# Side-chain changes in a nanobody against a putative superoxide reductase

The starting design is a 125-residue nanobody modelled against a patch of strands and loops on its target, a putative superoxide reductase. Every structure and every effect on binding described here is computed, not measured.

Target sequence: MKLSDFIKTEDFKKEKHVPVIEAPEKVKKDEKVQIVVTVGKEIPHPNTTEHHIRWIKVFFQPDGDPYVYEVGRYEFNAHGESVQGPNIGAVYTEPTVTTVVKLNRSGTIIALSYCNIHGLWESSQKITVEE

Starting nanobody: EVQLLESGGGEVQPGGSLRLSCAASGFFLWVFAMSWYRQAPGKQREWVSTIAWDGDTDYAESVKGRFTISRDNAKNTLYLQMSSLRAEDTAVYYCAKSKTNAVFDSGNEEWIRYWGQGTLVTVKP

Structure prediction before any mutation:
Amino acid sequence: MKLSDFIKTEDFKKEKHVPVIEAPEKVKKDEKVQIVVTVGKEIPHPNTTEHHIRWIKVFFQPDGDPYVYEVGRYEFNAHGESVQGPNIGAVYTEPTVTTVVKLNRSGTIIALSYCNIHGLWESSQKITVEE
Amino acid sequence: EVQLLESGGGEVQPGGSLRLSCAASGFFLWVFAMSWYRQAPGKQREWVSTIAWDGDTDYAESVKGRFTISRDNAKNTLYLQMSSLRAEDTAVYYCAKSKTNAVFDSGNEEWIRYWGQGTLVTVKP
């Protein structure tokens, strides 16, 4: 039994936990590429002190490479906490991240998200890098 | 899911101005290159302008100095400010979402993923 047995995926139009990747399908080598990843894009996810998206990680798997490479880790740390109690605080961290990369090879962008109640969810999107 | 809704077309006198809008939904428009195209009656659709993810812009020679592409990321809306309008600018104007993020190979429709439905601009003779 491995961790990969518990990582879920689904159509983002049916399941709010699936991270949604927005990135170009094709880019030129060495140009900047903006990657946006959102949980709860179509179907909003709760954002409360007791139930929230804790983090998103983004990876890149180059075509023909047996490994993934971590692009970034994005923690969502404020969920309405206060000294007066839960869900009345001033700050709620929304589960959307933006990162910028340069790519010199085609491959697959992979997102992994964690809900503190409903666990690990993944998605992927291919990207073509042209000379 | 992806929708591109153009507006702001209409009739205008030669030398006049119009501002076209394209409201985008289902995606963050600033991640992608966004373009305007136009199609005059009986002619092939032609490229007008592109704005890249980083704000870099490019224009067809026929509109340089007269048209300005811009965007409002908070409103997820693309704009085309048209001035010094001429009869040959009469066309249906289309908003387009690119497969890519940059201004390259402009005018090649193979790079377009989604098209709007268009808005008519008529410059009177």
């Amino acid at each position: 039994m491995k961790l990969s047995d518990f990582i879920k995926t689904e159509d983002f139009k049916k399941e709010k936990h699936v991270p949604v990747i927005e990135a170009p399908e094709k880019v030129k080598k060495d140009e900047k590429v903006q990657i946006v990843v959102t949980v709860g894009k179509e179907i909003p996810h709760p954002n409360t002190t007791e139930h929230h998206i804790r983090w998103i990680k983004v990876f890149f798997q180059p075509d023909g490479d047996p490994y993934v490479y971590e692009v970034g880790r994005y923690e969502f740390n404020a969920h309405g906490e206060s000294v007066q109690g839960p869900n009345i605080g001033a700050v709620y961290t929304e589960p959307t991240v933006t990162t910028v990369v340069k790519l010199n090879r085609s491959g697959t962008i992979i997102a992994l998200s964690y809900c503190n109640i409903h666990g690990l969810w993944e998605s992927s999107q291919k990207i073509t890098v042209e000379e | 899911e992806v929708q591109l809704l153009e507006s702001g077309g209409g009739e205008v006198q030669p030398g006049g101005s119009l501002r076209l809008s394209c409201a985008a939904s289902g995606f963050f428009l600033w991640v992608f290159a966004m373009s305007w195209y136009r199609q005059a009656p009986g002619k092939q659709r032609e490229w007008v302008s592109t704005i890249a993810w980083d704000g870099d812009t490019d224009y067809a020679e026929s509109v340089k100095g007269r048209f300005t592409i811009s965007r409002d990321n908070a409103k997820n809306t693309l704009y085309l400010q048209m001035s010094s309008l001429r009869a040959e600018d009469t066309a249906v104007y289309y908003c387009a979402k690119s497969k890519t993020n940059a201004v390259f190979d402009s005018g090649n429709e193979e790079w377009i993923r989604y098209w709007g439905q268009g808005t008519l601009v008529t410059v009177k003779p």

Numbering runs sequentially along each chain, not by an antibody scheme. In the binder's first recognition loop, CDR1, Phe28, Trp30, Val31 and Phe32 cover target Glu22, Ala23, Pro24, Gln34 and Val36. Trp53 of CDR2 lies alongside them, while CDR3 follows the target from Pro24 to Lys32. Each mutant is compared with the parent sequence, meaning the best design up to that point.

1. What does Thr100→Met do in CDR3, where the threonine hydrogen-bonds to the backbone of target Lys26? The mutant underperforms by a wide margin in silico, so Thr100 stays. No reliable binding pose emerges. Methionine is longer and has no hydroxyl, and it may not fit so close to the target's main chain.

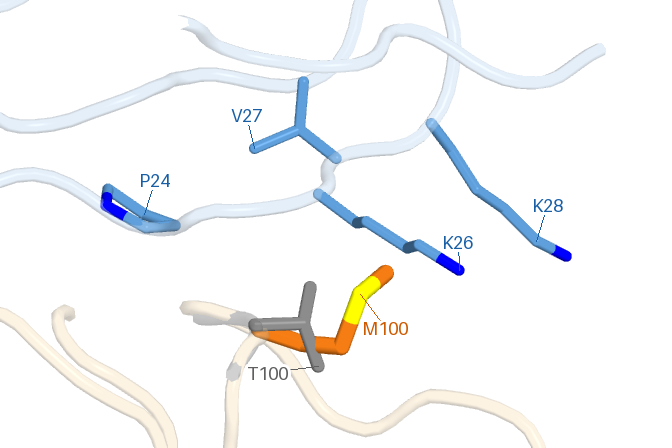
Thr100→Met, with the old side chain in gray, the new one in orange and target Pro24, Lys26, Val27 and Lys28 in blue. Dashes in these pictures mark polar contacts in a single prediction; the text counts only contacts that most of the models share.

2. How does Phe27→Met fare in CDR1, where the ring only grazes target Glu22 and Lys41? It underperforms in silico and is dropped. The mutant cannot be placed on the target with confidence. Such faint contacts do not explain the loss, though the ring may help shape its own loop.

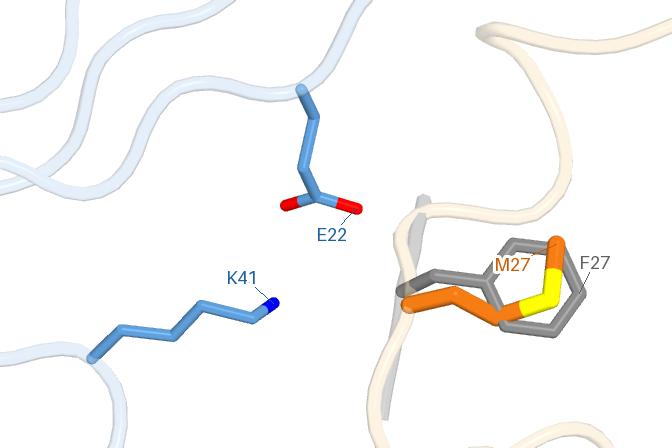
Phe27→Met beside target Glu22 and Lys41.

3. What follows from Trp53→Tyr in CDR2, where the indole rests on target Lys32, Gln34 and Val100? In silico, this mutant heavily underperforms the parent sequence, which keeps Trp53. Its pose is uncertain. Tyrosine's smaller, more polar ring probably cannot cover the same three residues.

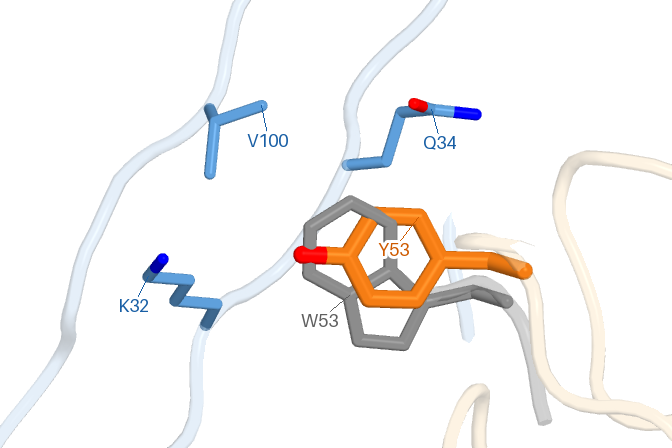
Trp53→Tyr with target Lys32, Gln34 and Val100.

4. What happens with Val31→Trp in CDR1, where valine nestles against target Ala23 and Val36? The result underperforms severely in silico and is set aside. No dependable complex is predicted. Valine suits these small nonpolar neighbours, and an indole likely needs more room than they leave.

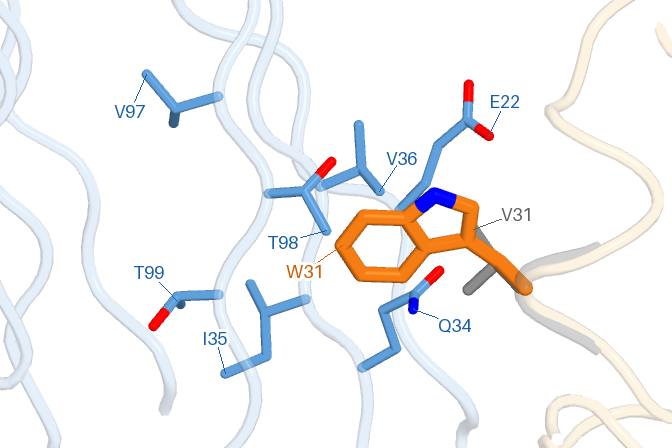
Val31→Trp laid onto the parent's pose, with target residues including Glu22, Gln34, Ile35 and Val36.

5. How does Phe32→Asn affect CDR1, whose phenyl ring here lies over target Ala23 and Pro24? The mutant greatly underperforms in silico, and Phe32 is retained. The modelling settles on no clear pose. A short polar amide is presumably a poor replacement for a flat nonpolar face against alanine and proline.

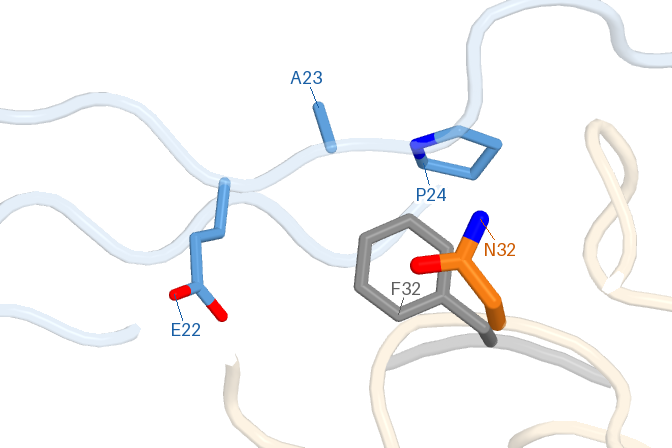
Phe32→Asn near target Glu22, Ala23 and Pro24.

6. What comes of Val31→His, at the CDR1 contact with target Ala23 and Val36? By a large margin, it underperforms in silico, leaving valine in place. Its position on the target is unresolved. Histidine, like tryptophan, brings a rigid ring larger than valine, which suggests crowding, and its polarity may add to the cost.

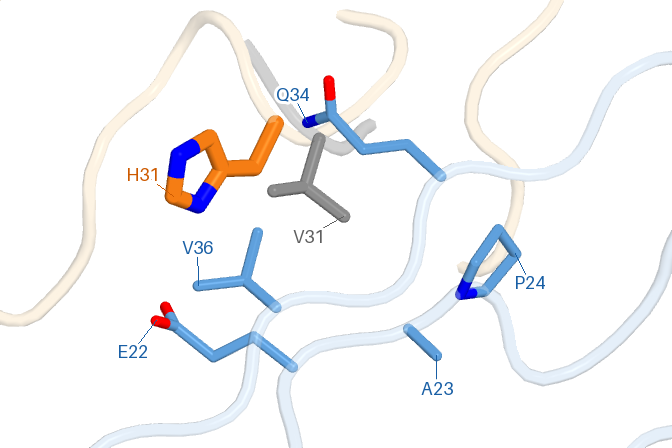
Val31→His among target Glu22, Ala23, Pro24, Gln34 and Val36.

7. What is the effect of Phe104→Arg in CDR3, where the ring leans on target Lys28? This mutant outperforms in silico and becomes the parent sequence. Arg104 still lies against Lys28 and adds a salt bridge to target Glu31, which appears to outweigh having two positive charges close together. Nearby, binder Thr100 loses its hydrogen bond to the backbone of target Lys26 and rests against that residue instead.

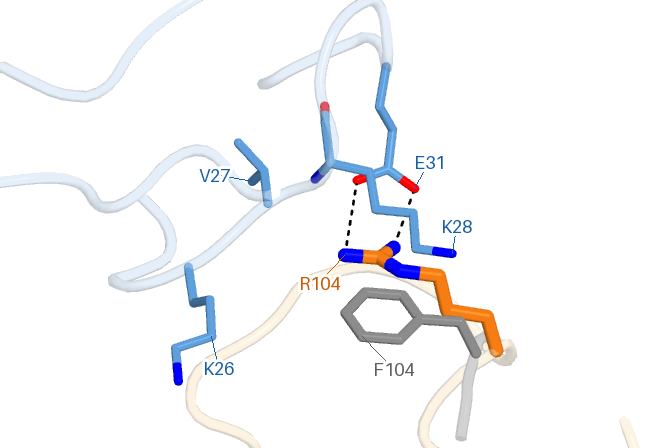
Phe104→Arg with target Lys26, Val27, Lys28 and Glu31.

8. How does Thr100→Gln fare, with the threonine now resting against target Lys26? It underperforms sharply in silico, so the parent sequence stands. There is no trustworthy pose to inspect. Glutamine can form hydrogen bonds and methionine is nonpolar, but both are long and unbranched near the backbone, so threonine's compact shape may be what counts.

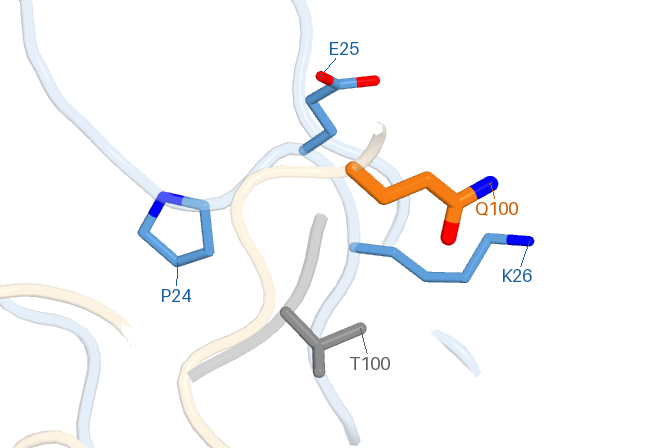
Thr100→Gln laid onto the parent's pose, beside target Pro24, Glu25 and Lys26.

9. What does Phe32→Pro do, given that the ring in this parent covers target Glu22, Ala23 and Pro24? The change underperforms in silico and is not kept. Pro32 makes no consistent contact with the target. Together with the asparagine mutant, this suggests that the position needs a large side chain to reach across, and proline may also bend CDR1.

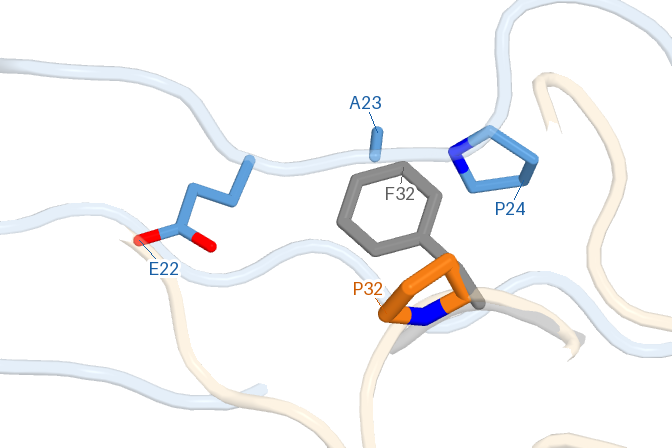
Phe32→Pro next to target Glu22, Ala23 and Pro24.

10. What happens with Arg104→Leu, where arginine touches target Lys28 and pairs with target Glu31? Leucine underperforms in silico, and Arg104 remains. Leu104 keeps the Lys28 contact and removes the like-charge pairing, but it cannot form the salt bridge. Since both phenylalanine and leucine rank below arginine, that bridge is the likely advantage.

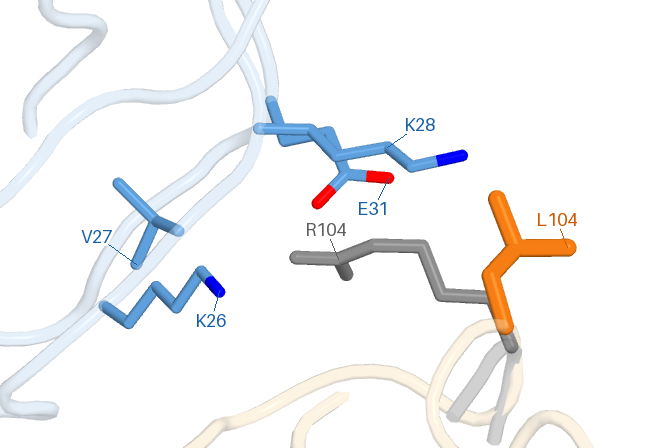
Arg104→Leu alongside target Lys26, Val27, Lys28 and Glu31.

11. How does Asn101→Gly affect CDR3, where asparagine sits on target Pro24 and hydrogen-bonds to the backbone of target Lys32? In silico the mutant underperforms, so it is discarded. Gly101 only brushes Pro24, and the hydrogen bond is gone. Removing the side chain probably costs an anchor and may also loosen the loop.

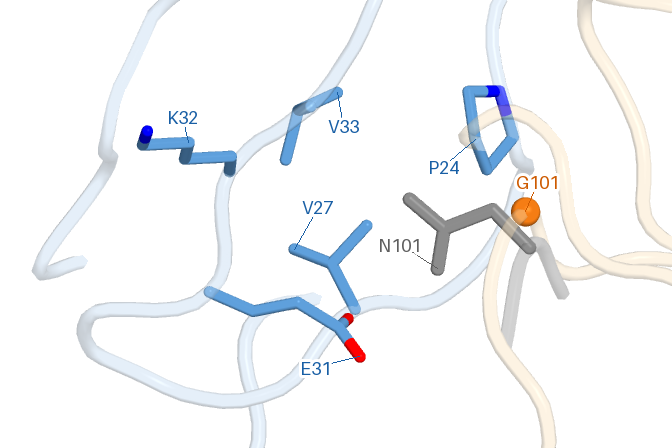
Asn101→Gly with target Pro24, Val27, Glu31, Lys32 and Val33.

12. What follows from Trp30→Asn in CDR1, where the indole in this parent makes only glancing contact with target Gln34? The mutant outperforms in silico and is carried forward as the parent sequence. Asn30 forms a hydrogen bond to Gln34. Amides can both donate and accept such bonds, so a small matching partner seems to serve this glutamine better than a large, loosely engaged ring.

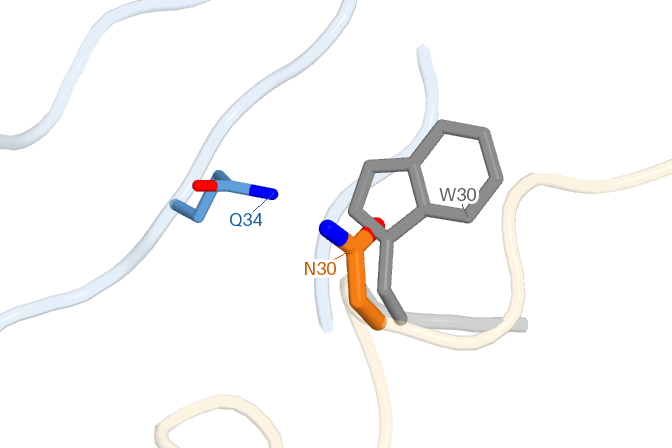
Trp30→Asn beside target Gln34.

13. What does Val31→Trp do in a parent carrying Asn30 and Arg104, with valine against target Ala23 and Val36? It underperforms drastically in silico, and Val31 stays. As before, no convincing pose is found. Removing the neighbouring tryptophan has not helped, which supports the idea that space is limited at position 31 itself.

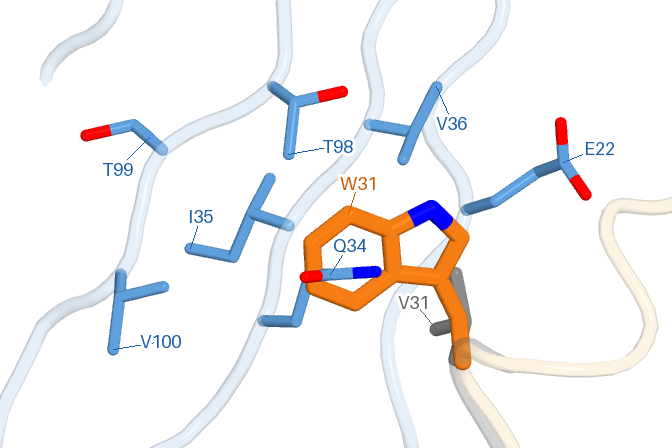
Val31→Trp laid onto the parent's pose, near target residues including Glu22, Gln34, Val36 and Val100.

14. How does Phe28→Thr fare in CDR1, where the ring lies on target Glu22 and Val36 and the backbone hydrogen-bonds to Glu22? Threonine outperforms in silico, making this mutant the parent sequence. Thr28 keeps the backbone bond and adds a side-chain hydrogen bond to Glu22. Pairing a hydroxyl with this acidic residue apparently repays the loss of the ring's contacts and of a backbone hydrogen bond between binder Gly26 and target Lys41.

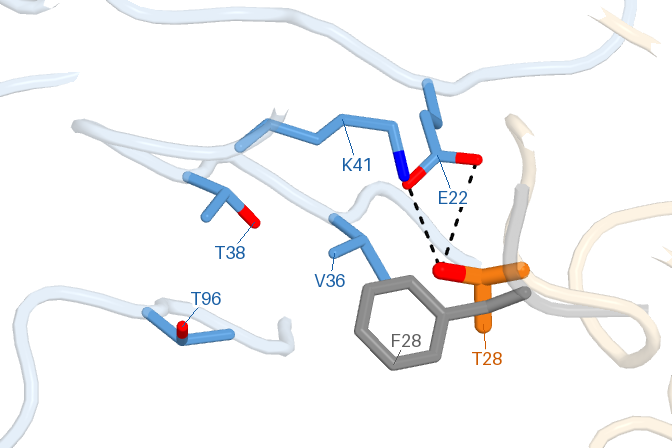
Phe28→Thr with target Glu22, Val36, Thr38, Lys41 and Thr96.

15. What comes of Gly26→Ala in CDR1, where glycine skims target Lys41 and Glu42? The two designs perform about equally in silico, and the parent sequence keeps Gly26. Ala26 makes only faint contact with those residues and with target Glu22. At this edge of the interface, a methyl group seems neither to help nor to obstruct.

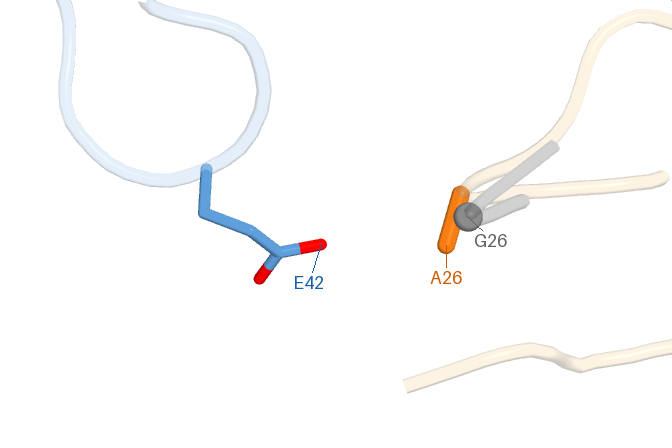
Gly26→Ala near target Glu42.

16. What is the effect of Asn101→Asp, where the amide meets target Pro24 and bonds to the backbone of target Lys32? This mutant underperforms by a wide margin in silico, so Asn101 is kept. Asp101 still touches Pro24 but loses the hydrogen bond. Aspartate has nearly the same shape but no amide hydrogen to donate, and it may leave an unpaired charge facing a backbone carbonyl.

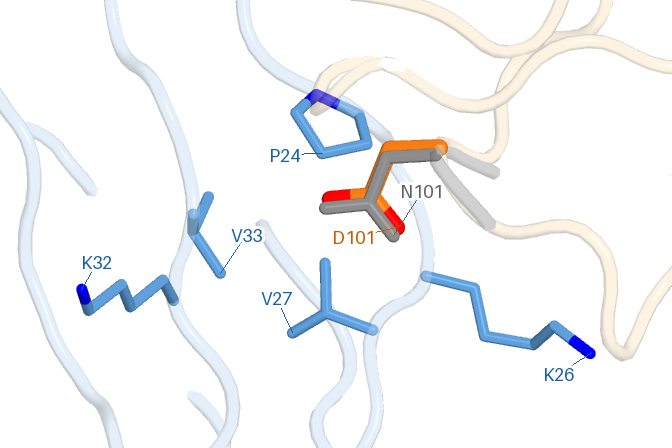
Asn101→Asp among target Pro24, Lys26, Val27, Lys32 and Val33.

17. What happens with Asn30→Phe, where both backbone and side chain hydrogen-bond to target Gln34? The mutant underperforms in silico, and Asn30 remains. Phe30 lies against Gln34 without either bond. With tryptophan also ranking below asparagine, polar pairing appears to be worth more here than aromatic bulk.

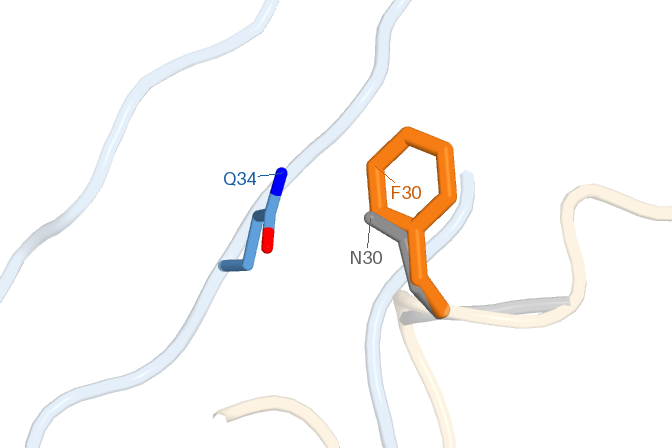
Asn30→Phe with target Gln34.

The best design overall is mutant 14, which carries Phe28→Thr/Trp30→Asn/Phe104→Arg. It far outperforms the starting design in silico, and its interface is predicted with confidence.

Its sequence: EVQLLESGGGEVQPGGSLRLSCAASGFTLNVFAMSWYRQAPGKQREWVSTIAWDGDTDYAESVKGRFTISRDNAKNTLYLQMSSLRAEDTAVYYCAKSKTNAVRDSGNEEWIRYWGQGTLVTVKP

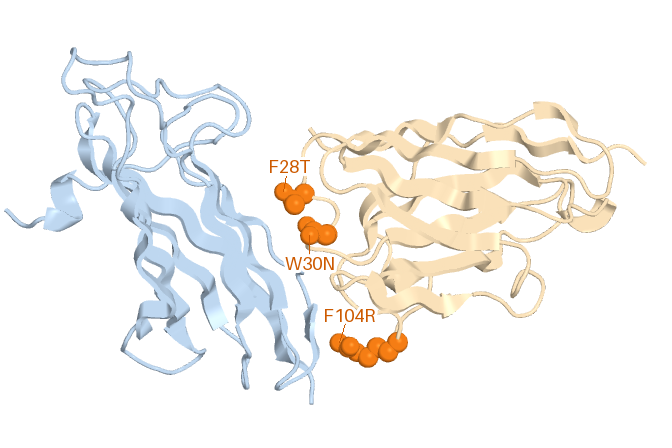
The whole final complex, with the target in pale blue, the binder in pale orange and the changed side chains Thr28, Asn30 and Arg104 as orange spheres.

The predictions favor a binder with a closely fitted nonpolar centre: a small Val31 against target Ala23 and Val36, an aromatic Phe32 over target Ala23 and Pro24, and a broad Trp53 across target Lys32, Gln34 and Val100. Around that centre they favor matched polar partners, with binder Thr28 bonding to target Glu22, Asn30 to target Gln34, a neutral Asn101 to the backbone of target Lys32, and a positive Arg104 to target Glu31. A compact Thr100 is preferred against target Lys26, and Phe27 is worth keeping despite its slight contact. In the model, binder Lys99 and Arg113 also hold target Glu25, Trp111 meets target Lys26 and Glu1 pairs with target Lys13, though no mutant tests these positions.

The predictions argue against rings at binder position 31, long side chains at 100, smaller ones at 32 or 53, and glycine or aspartate at 101. At 28, 30 and 104, they favor a side chain that pairs with the polar target residue over a hydrophobic one that merely rests on the surface.